# Designing a minibinder for a glycerol-3-phosphate responsive antiterminator

Target, the antiterminator from Eubacterium: METSKLERLLAGSRVIPSVNSAEGLKCVLTKTSLPCVMLKLGDINTLPKIVRLIHQYGRKAMVHQDSIKGLARDRTSIDFLSKLGADAVITMKPQCVRWIKEEEMLSILGLFLIDTNAMATGIQSINESRPDAGLVMPMTIPGSIYDAILRQIRVPLLAGGLGMEEELVTAALDNGALAAAVTKPALWQTIG

Starting binder, 63 residues: MRPPDLSESEREALVDELAREIRRRILGRPADAADALDPDERRFLRRYAERAGRPGFRPLVRL

A model of the two together, with the target as the first chain:
Amino acid sequence: METSKLERLLAGSRVIPSVNSAEGLKCVLTKTSLPCVMLKLGDINTLPKIVRLIHQYGRKAMVHQDSIKGLARDRTSIDFLSKLGADAVITMKPQCVRWIKEEEMLSILGLFLIDTNAMATGIQSINESRPDAGLVMPMTIPGSIYDAILRQIRVPLLAGGLGMEEELVTAALDNGALAAAVTKPALWQTIG
Amino acid sequence: MRPPDLSESEREALVDELAREIRRRILGRPADAADALDPDERRFLRRYAERAGRPGFRPLVRL
């Protein structure tokens, strides 16, 4: 079986460091060998330098669209991310999935799994926009919810949010998430 | 939802209280700086709180 683009990006890691500070970025790049970084810091002026730095350490840059000041959920912003060399983009807007794929970046559609209605809408959005992966939040949803979603979609799930203890992260992985986005630096090395 | 026009600071205070309660429940101890929620997690909590105030709310995880 051919290794998917997502699996190549993750390179066997089950943990994605979710980085929201310069200190966290320094920590992941200098104190870990994790293959990719989910970026939740910066603005349109600083992002190109940040991505270049990540690449200088041989890592992949996954840009969280809504966490970058000055980006919009529009085609121009997606073109900008492509030109600066982003390897993946996490978006909450299904229309952006198409634009991300056209620029040959890995597309990840984020879902806030608040209630049963949000779950139904999220499944529909994945099936209509066909991202390379879904990213569910919070990772602490019950295993039965992971099962229900996975039965109804054709792409892998990543999980993020509220993974403040190792046991919560490992539970998300055991429930079927391919990898977990983790904000707490202490957990980056113990799991991944 | 209580008042229809909560100020931004009032909405953030509600999110801060929810974040404190959730971290305390999950950790079994007071949260410290390393336990801070990132802005994306805070956006999730804000939306959760907004939906929790509406009839027929059926959460996928109780926070």

The target site combines nonpolar side chains, including Phe112, Ile114, Met137, Leu162 and Met164, with charged ones such as Lys40, Asp115, Glu165 and Lys184. The binder meets it with two helices and their adjoining loops.

All structures and binding effects here are computed and would need confirming by experiment. Each trial makes replacements in the best design so far and is compared with it.

## Trial 1: D38Q/R47F/F57W

How does D38Q/R47F/F57W affect the thermodynamic favourability of binding?

Result: It is predicted to go down, so the starting design stays. Binder Gln38 hydrogen-bonds to target Asn20 but lacks the aspartate's salt bridge to Lys40 and hydrogen bond to Thr183. Binder Phe47 and Trp57 keep the old packing, and Trp57 adds a hydrogen bond to target Asp115. The lost charge pair is a plausible cause, though it is not tested alone.

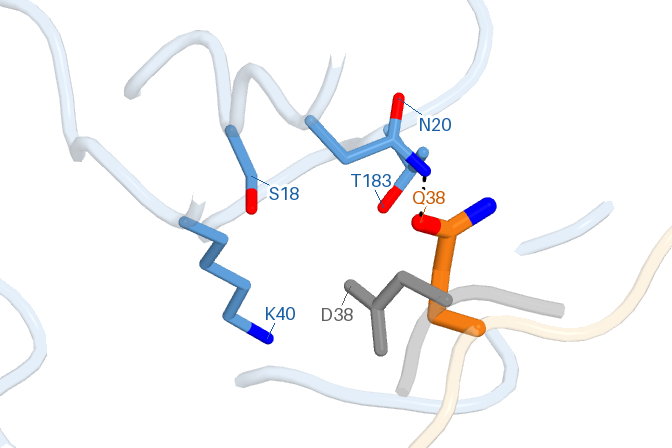
D38Q near target Asn20, Lys40 and Thr183, with the old side chain gray, the new one orange and target residues blue. Only one of the repeated predictions is pictured each time, with dashes for its possible hydrogen bonds; the text counts only contacts that most of the models share.

## Trial 2: R23L/F44Y/A49I

Does R23L/F44Y/A49I favour or disfavour binding?

Result: It favours predicted binding and is carried forward. In the binder's first helix, Leu23 rests against target Met164 as arginine did, perhaps suiting that nonpolar partner better. In the second, Tyr44 keeps the ring's contacts with target Phe112, Ile114, Met137 and Pro138, while Ile49 makes no lasting contact. No single replacement can be credited.

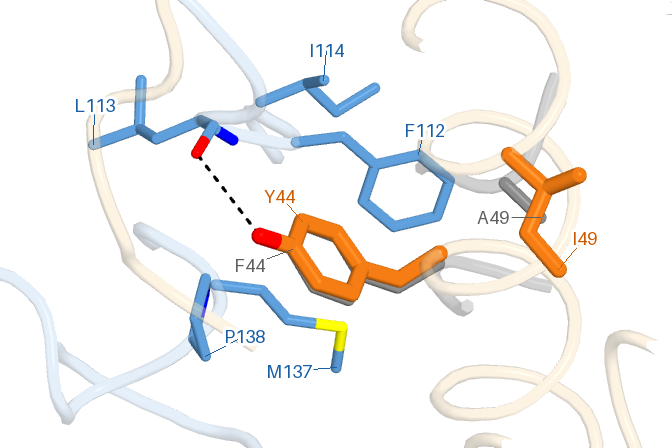
F44Y/A49I, with target Phe112, Ile114, Met137 and Pro138.

## Trial 3: R47W

Good or bad for binding: R47W?

Result: Neither, by prediction, and it is not kept. Tryptophan on the binder's second helix lies against target Phe112 and Ile114 just as arginine does, so the large ring finds no new partner.

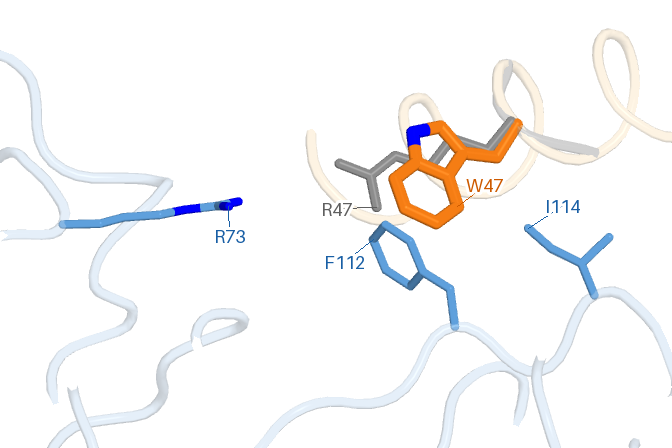
R47W beside target Phe112 and Ile114.

## Trial 4: V61T

What is the binding consequence of V61T?

Result: Predicted binding is unaltered, and valine stays. Near the binder's C-terminus, Val61 sits against target Ile141, whereas the more polar threonine only grazes that area. This contact seems to contribute little.

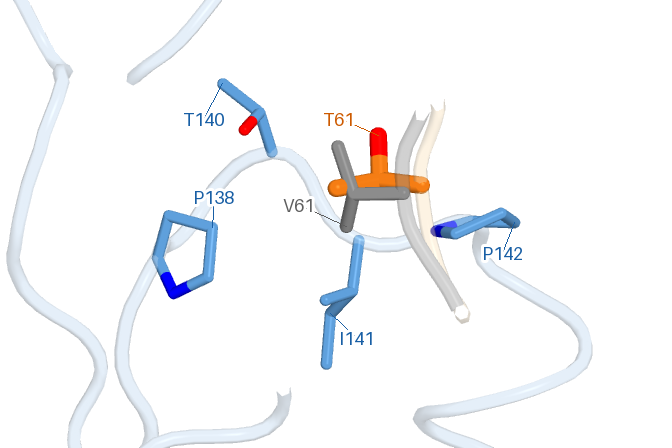
V61T near target Pro138, Thr140, Ile141 and Pro142.

## Trial 5: L23V/L37F/R43F

Would L23V/L37F/R43F be a stronger or a weaker candidate?

Result: Neither; it is modelled as equivalent and set aside. The shorter binder Val23 nearly loses target Met164, while Phe37 in the binder's central loop reaches it, so the two may offset each other. Binder position 43 touches target Phe112 either way.

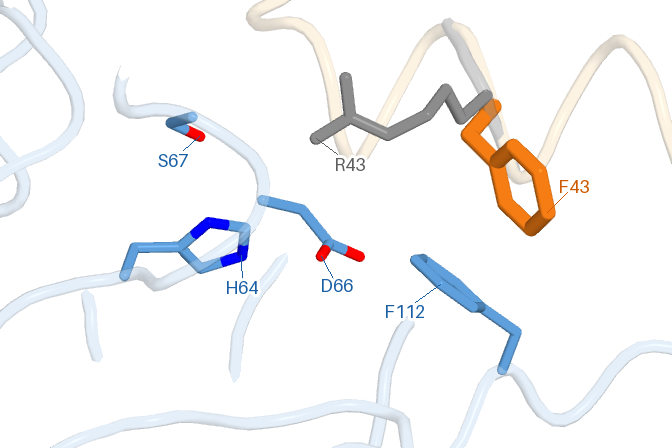
R43F near target His64, Ser67 and Phe112.

## Trial 6: R43S/R47E/R58D

Does R43S/R47E/R58D strengthen binding?

Result: Yes, predicted binding strengthens, and all three replacements are kept. Binder Asp58 retains the backbone hydrogen bond to target Thr116 and adds further hydrogen bonding and packing there. Binder Ser43 and Glu47 keep the arginines' packing partners. The closer hold on Thr116 may explain the gain, but so may the reduced positive charge.

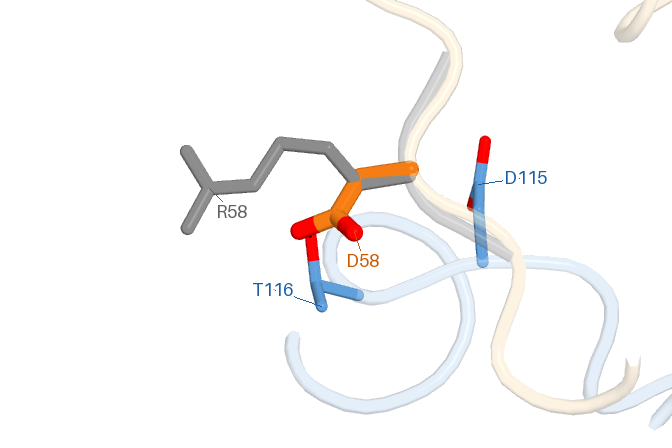
R58D beside target Asp115 and Thr116.

## Trial 7: L60V

How does L60V affect the favourability of binding?

Result: It is computed to be unaffected, so leucine stays. In the binder's tail, valine loses target Met119 but keeps the other neighbours, including Leu113 and Ile145, and the backbone hydrogen bond to Ile114. A smaller aliphatic side chain apparently suffices.

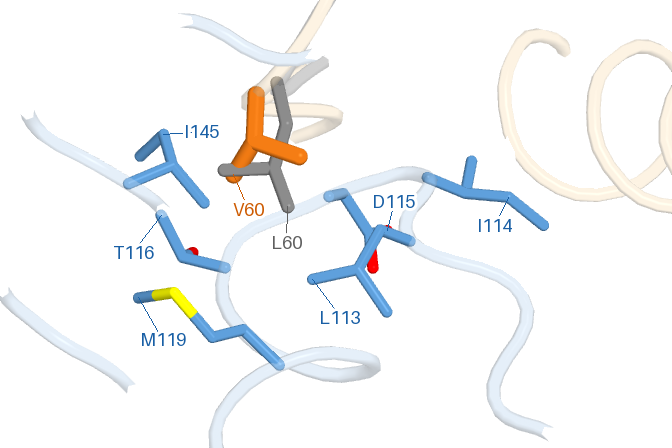
L60V among target Leu113, Ile114, Met119 and Ile145.

## Trial 8: I22S/E41D/Y44R

Is binding favoured or disfavoured by I22S/E41D/Y44R?

Result: It is strongly disfavoured in the prediction, and the variant is dropped. Binder Arg44 touches target Phe112 but gives up Ile114, Met137 and Pro138, and binder Ser22 loses target Leu162. Binder Asp41 still hydrogen-bonds to that leucine's backbone. Stripping cover from two nonpolar surfaces is the likeliest cost.

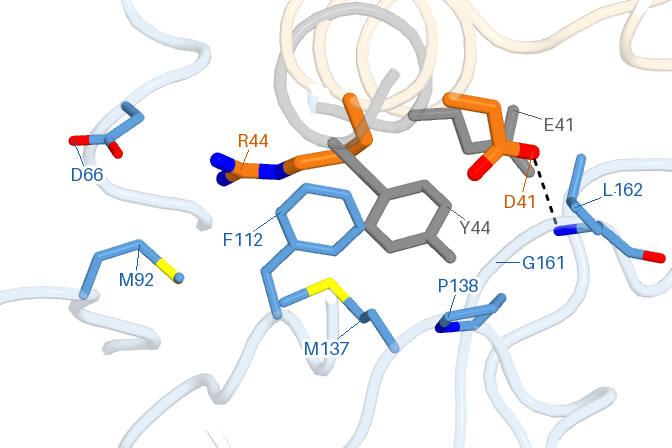
Y44R/E41D, with target Phe112, Met137, Pro138 and Leu162.

## Trial 9: I26A

Good or bad for binding: I26A?

Result: Good, by prediction, and it is carried forward. Binder Ile26 lay against target Met164 and Leu168; alanine touches Thr140 instead. Meanwhile binder Leu23 gains target Leu162, and binder Leu27 gains target Glu167 and Leu168. Less bulk seems to let the first helix settle more snugly.

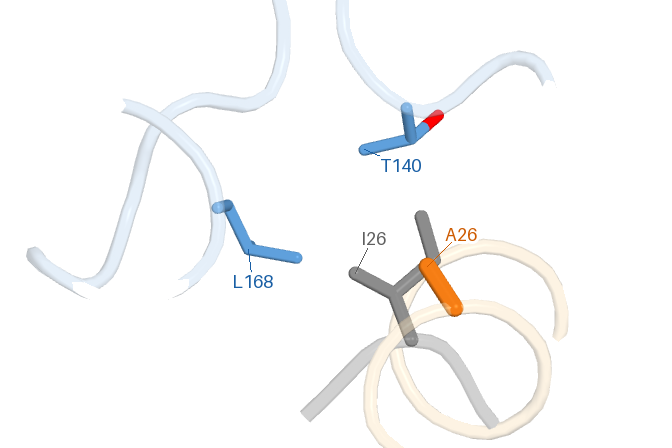
I26A near target Thr140 and Leu168, with the old binder laid onto the new pose.

## Trial 10: D40I/Y44I/E47D

What does D40I/Y44I/E47D mean for binding?

Result: Predicted binding is reduced, so nothing is kept. Binder Ile40 cannot form the aspartate's salt bridge to target Lys40. Binder Ile44 loses target Leu113, Ile114 and Pro138, along with the hydrogen bond that tyrosine now makes to the Leu113 backbone. Either loss could matter, while binder Asp47 still touches target Ile114.

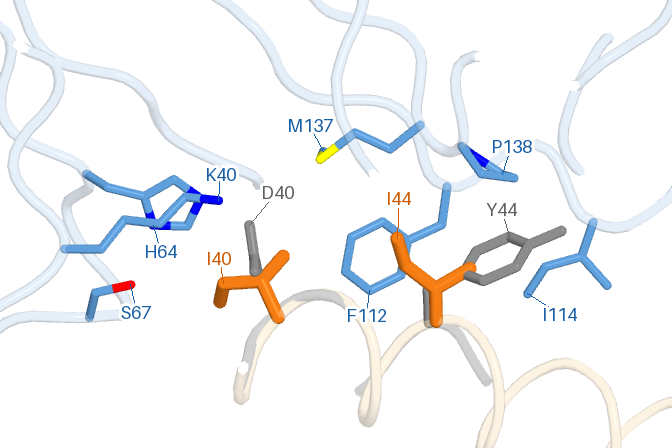
Y44I/D40I, with target Lys40, His64, Phe112 and Met137.

## Trial 11: L60K

Would L60K make a stronger or a weaker candidate?

Result: Far weaker, the prediction suggests, and leucine stays. Binder Lys60 retains only target Thr116, losing the nonpolar contacts and the backbone hydrogen bond to Ile114. Since valine was tolerated, the trouble is probably placing a charge in a greasy pocket.

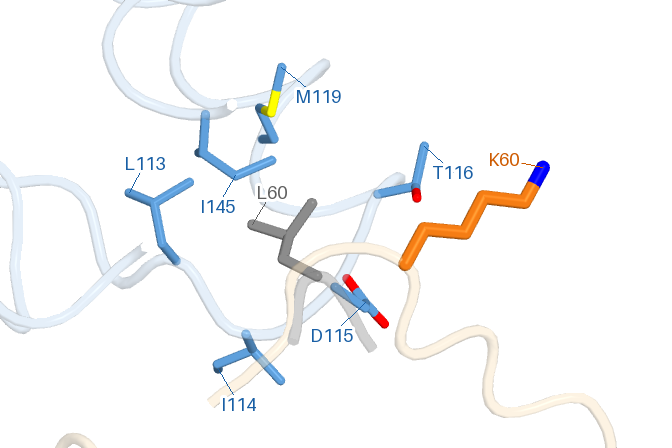
L60K, with target Leu113, Ile114, Thr116 and Ile145.

## Trial 12: L23F/A26T/D40M

Does L23F/A26T/D40M strengthen binding?

Result: No, modelled binding gets much weaker, and the variant is discarded. Binder Met40 keeps only target His64, forfeiting Met137 and the Lys40 salt bridge. Binder Phe23 and Thr26 both reach target Leu168, but binder Ile22 loses target Leu162. Crowding along the first helix may compound the missing charge pair.

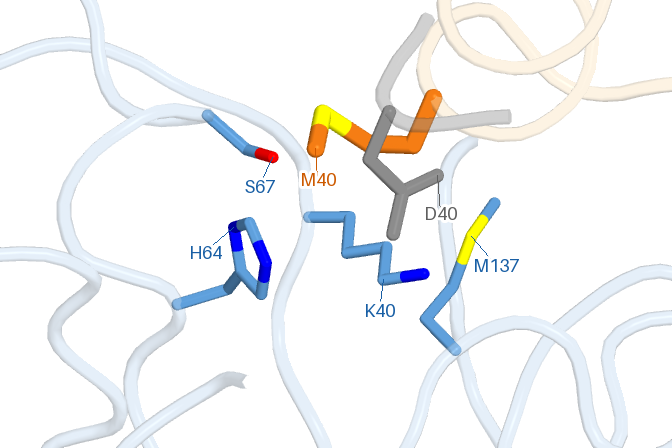
D40M near target Lys40, His64 and Met137.

## Trial 13: S9E/P39D/S43R

How does the favourability of binding respond to S9E/P39D/S43R?

Result: It is predicted to stay about the same, and nothing is adopted. Binder positions 9 and 39 have no persistent contact before or after. Restoring binder Arg43 adds a hydrogen bond to target Ser67 without evident benefit, suggesting that serine was not essential to the gain in trial 6.

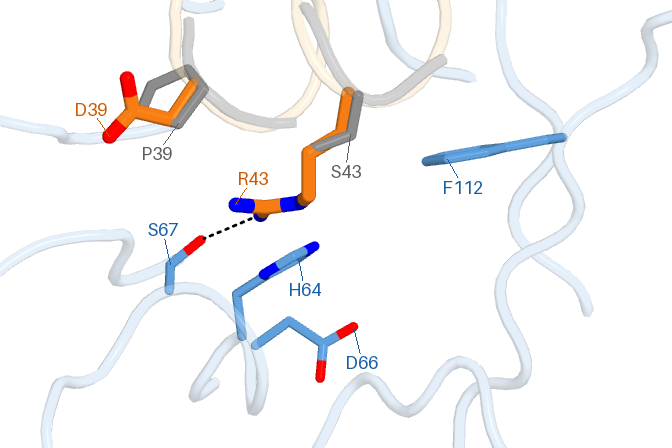
S43R/P39D, with target His64, Ser67 and Phe112.

## Trial 14: E12D/L60V/V61I

Does E12D/L60V/V61I favour or disfavour binding?

Result: It is expected to do neither and is not kept. Binder Val60 again preserves most of leucine's contacts, and binder Ile61 trades target Pro142 for Pro138 and Ile141. Binder position 12 stays out of the interface. The tail appears to accept conservative replacements.

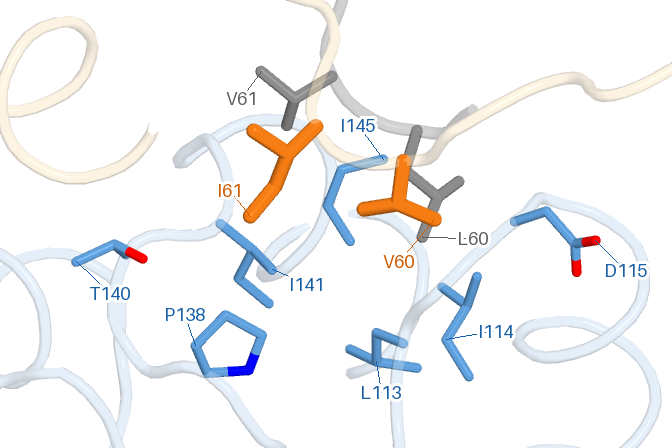
L60V/V61I among target Ile114, Pro138, Ile141 and Ile145.

## Trial 15: L27K

Good or bad for binding: L27K?

Result: Very bad, by prediction, so leucine stays. Binder Leu27 nestles against target Glu165, Glu167 and Leu168. Lysine might seem suited to the glutamates, yet it holds no contact, the binder shifts, and its Ile22 and Leu23 lose their packing. The leucine probably anchors the first helix.

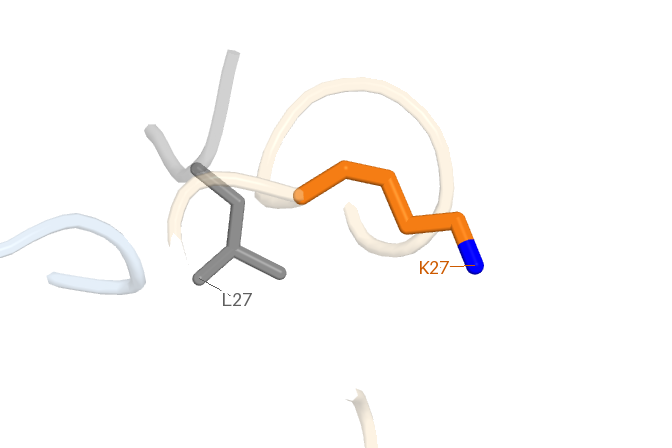
L27K, with the old binder laid onto the new pose and no target residue near enough to draw.

## Trial 16: Y44I

What is the binding consequence of Y44I?

Result: Computed binding is reduced, and tyrosine stays. Binder Ile44 touches target Phe112, Met137 and Pro138 but misses Leu113 and Ile114, and has no hydroxyl to offer the Leu113 backbone. This replacement alone could account for the decline in trial 10, leaving the cost of D40I uncertain.

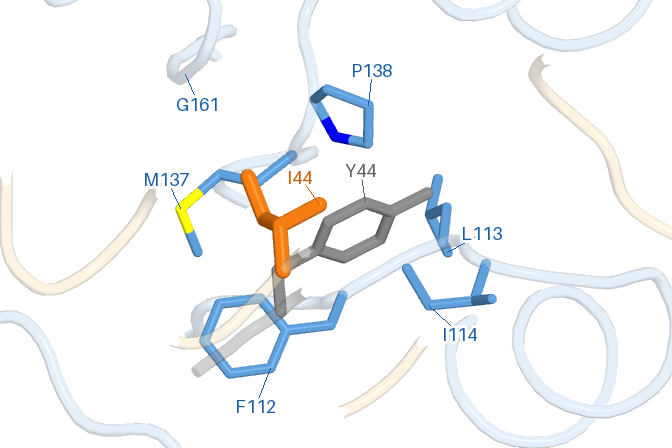
Y44I among target Phe112, Leu113, Ile114 and Met137.

## Trial 17: L27H/D32K/L60W

Would L27H/D32K/L60W be a stronger or a weaker candidate?

Result: Far weaker, as modelled, and it is dropped. Binder His27 loses target Glu167 and Leu168, while binder Lys32 loses target Glu165 despite their opposite charges. Binder Trp60 touches more of the target but lacks the backbone hydrogen bond to Ile114, perhaps because its bulk displaces the tail. Any of these could contribute.

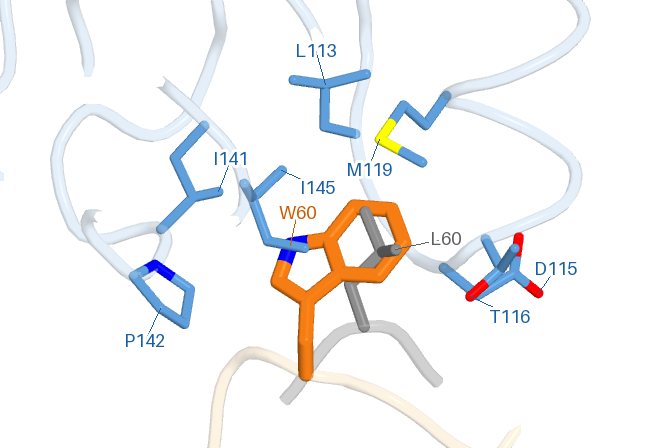
L60W among target Leu113, Met119, Ile141 and Ile145.

## The final design

The best design overall comes from trial 9 and carries R23L/I26A/R43S/F44Y/R47E/A49I/R58D. It is predicted to bind far better than the start, with a confidently modelled interface.

Final binder: MRPPDLSESEREALVDELAREILRRALGRPADAADALDPDERSYLREYIERAGRPGFDPLVRL

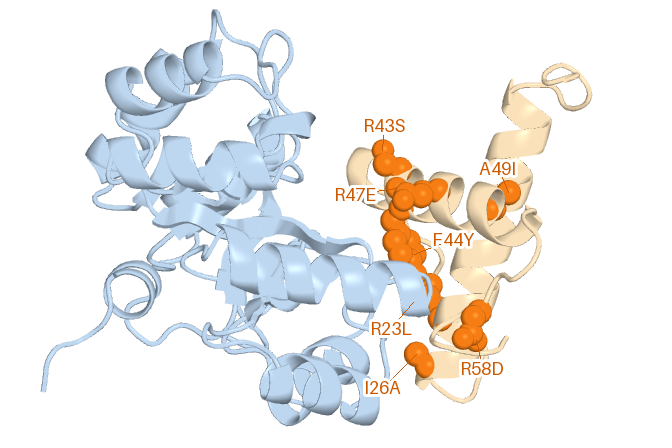
The final complex, with the target pale blue, the binder pale orange and side chains that differ from the start as orange spheres.

## What this target wants from a binder

The predictions favour three largely nonpolar anchors on the binder. Leu27 sits against target Leu168 and the neighbouring glutamates. Tyr44 spans target Phe112, Ile114, Met137 and Pro138 and hydrogen-bonds to the Leu113 backbone. Leucine or valine at binder position 60 fits beside target Leu113 and Ile145 while preserving the backbone bond to Ile114. The first helix also does better with a small alanine at position 26 than with isoleucine.

Less certainly, because the evidence comes from combined replacements, the predictions favour binder Ile22 and Leu23 against target Leu162, binder Asp38 and Asp40 facing target Lys40, and binder Asp58 beside target Thr116. Binder positions 43, 47 and 61 tolerate variety. The replacements to avoid are lysine at position 27 or 60 and those that remove the ring at 44, and probably any that neutralise the two aspartates paired with target Lys40.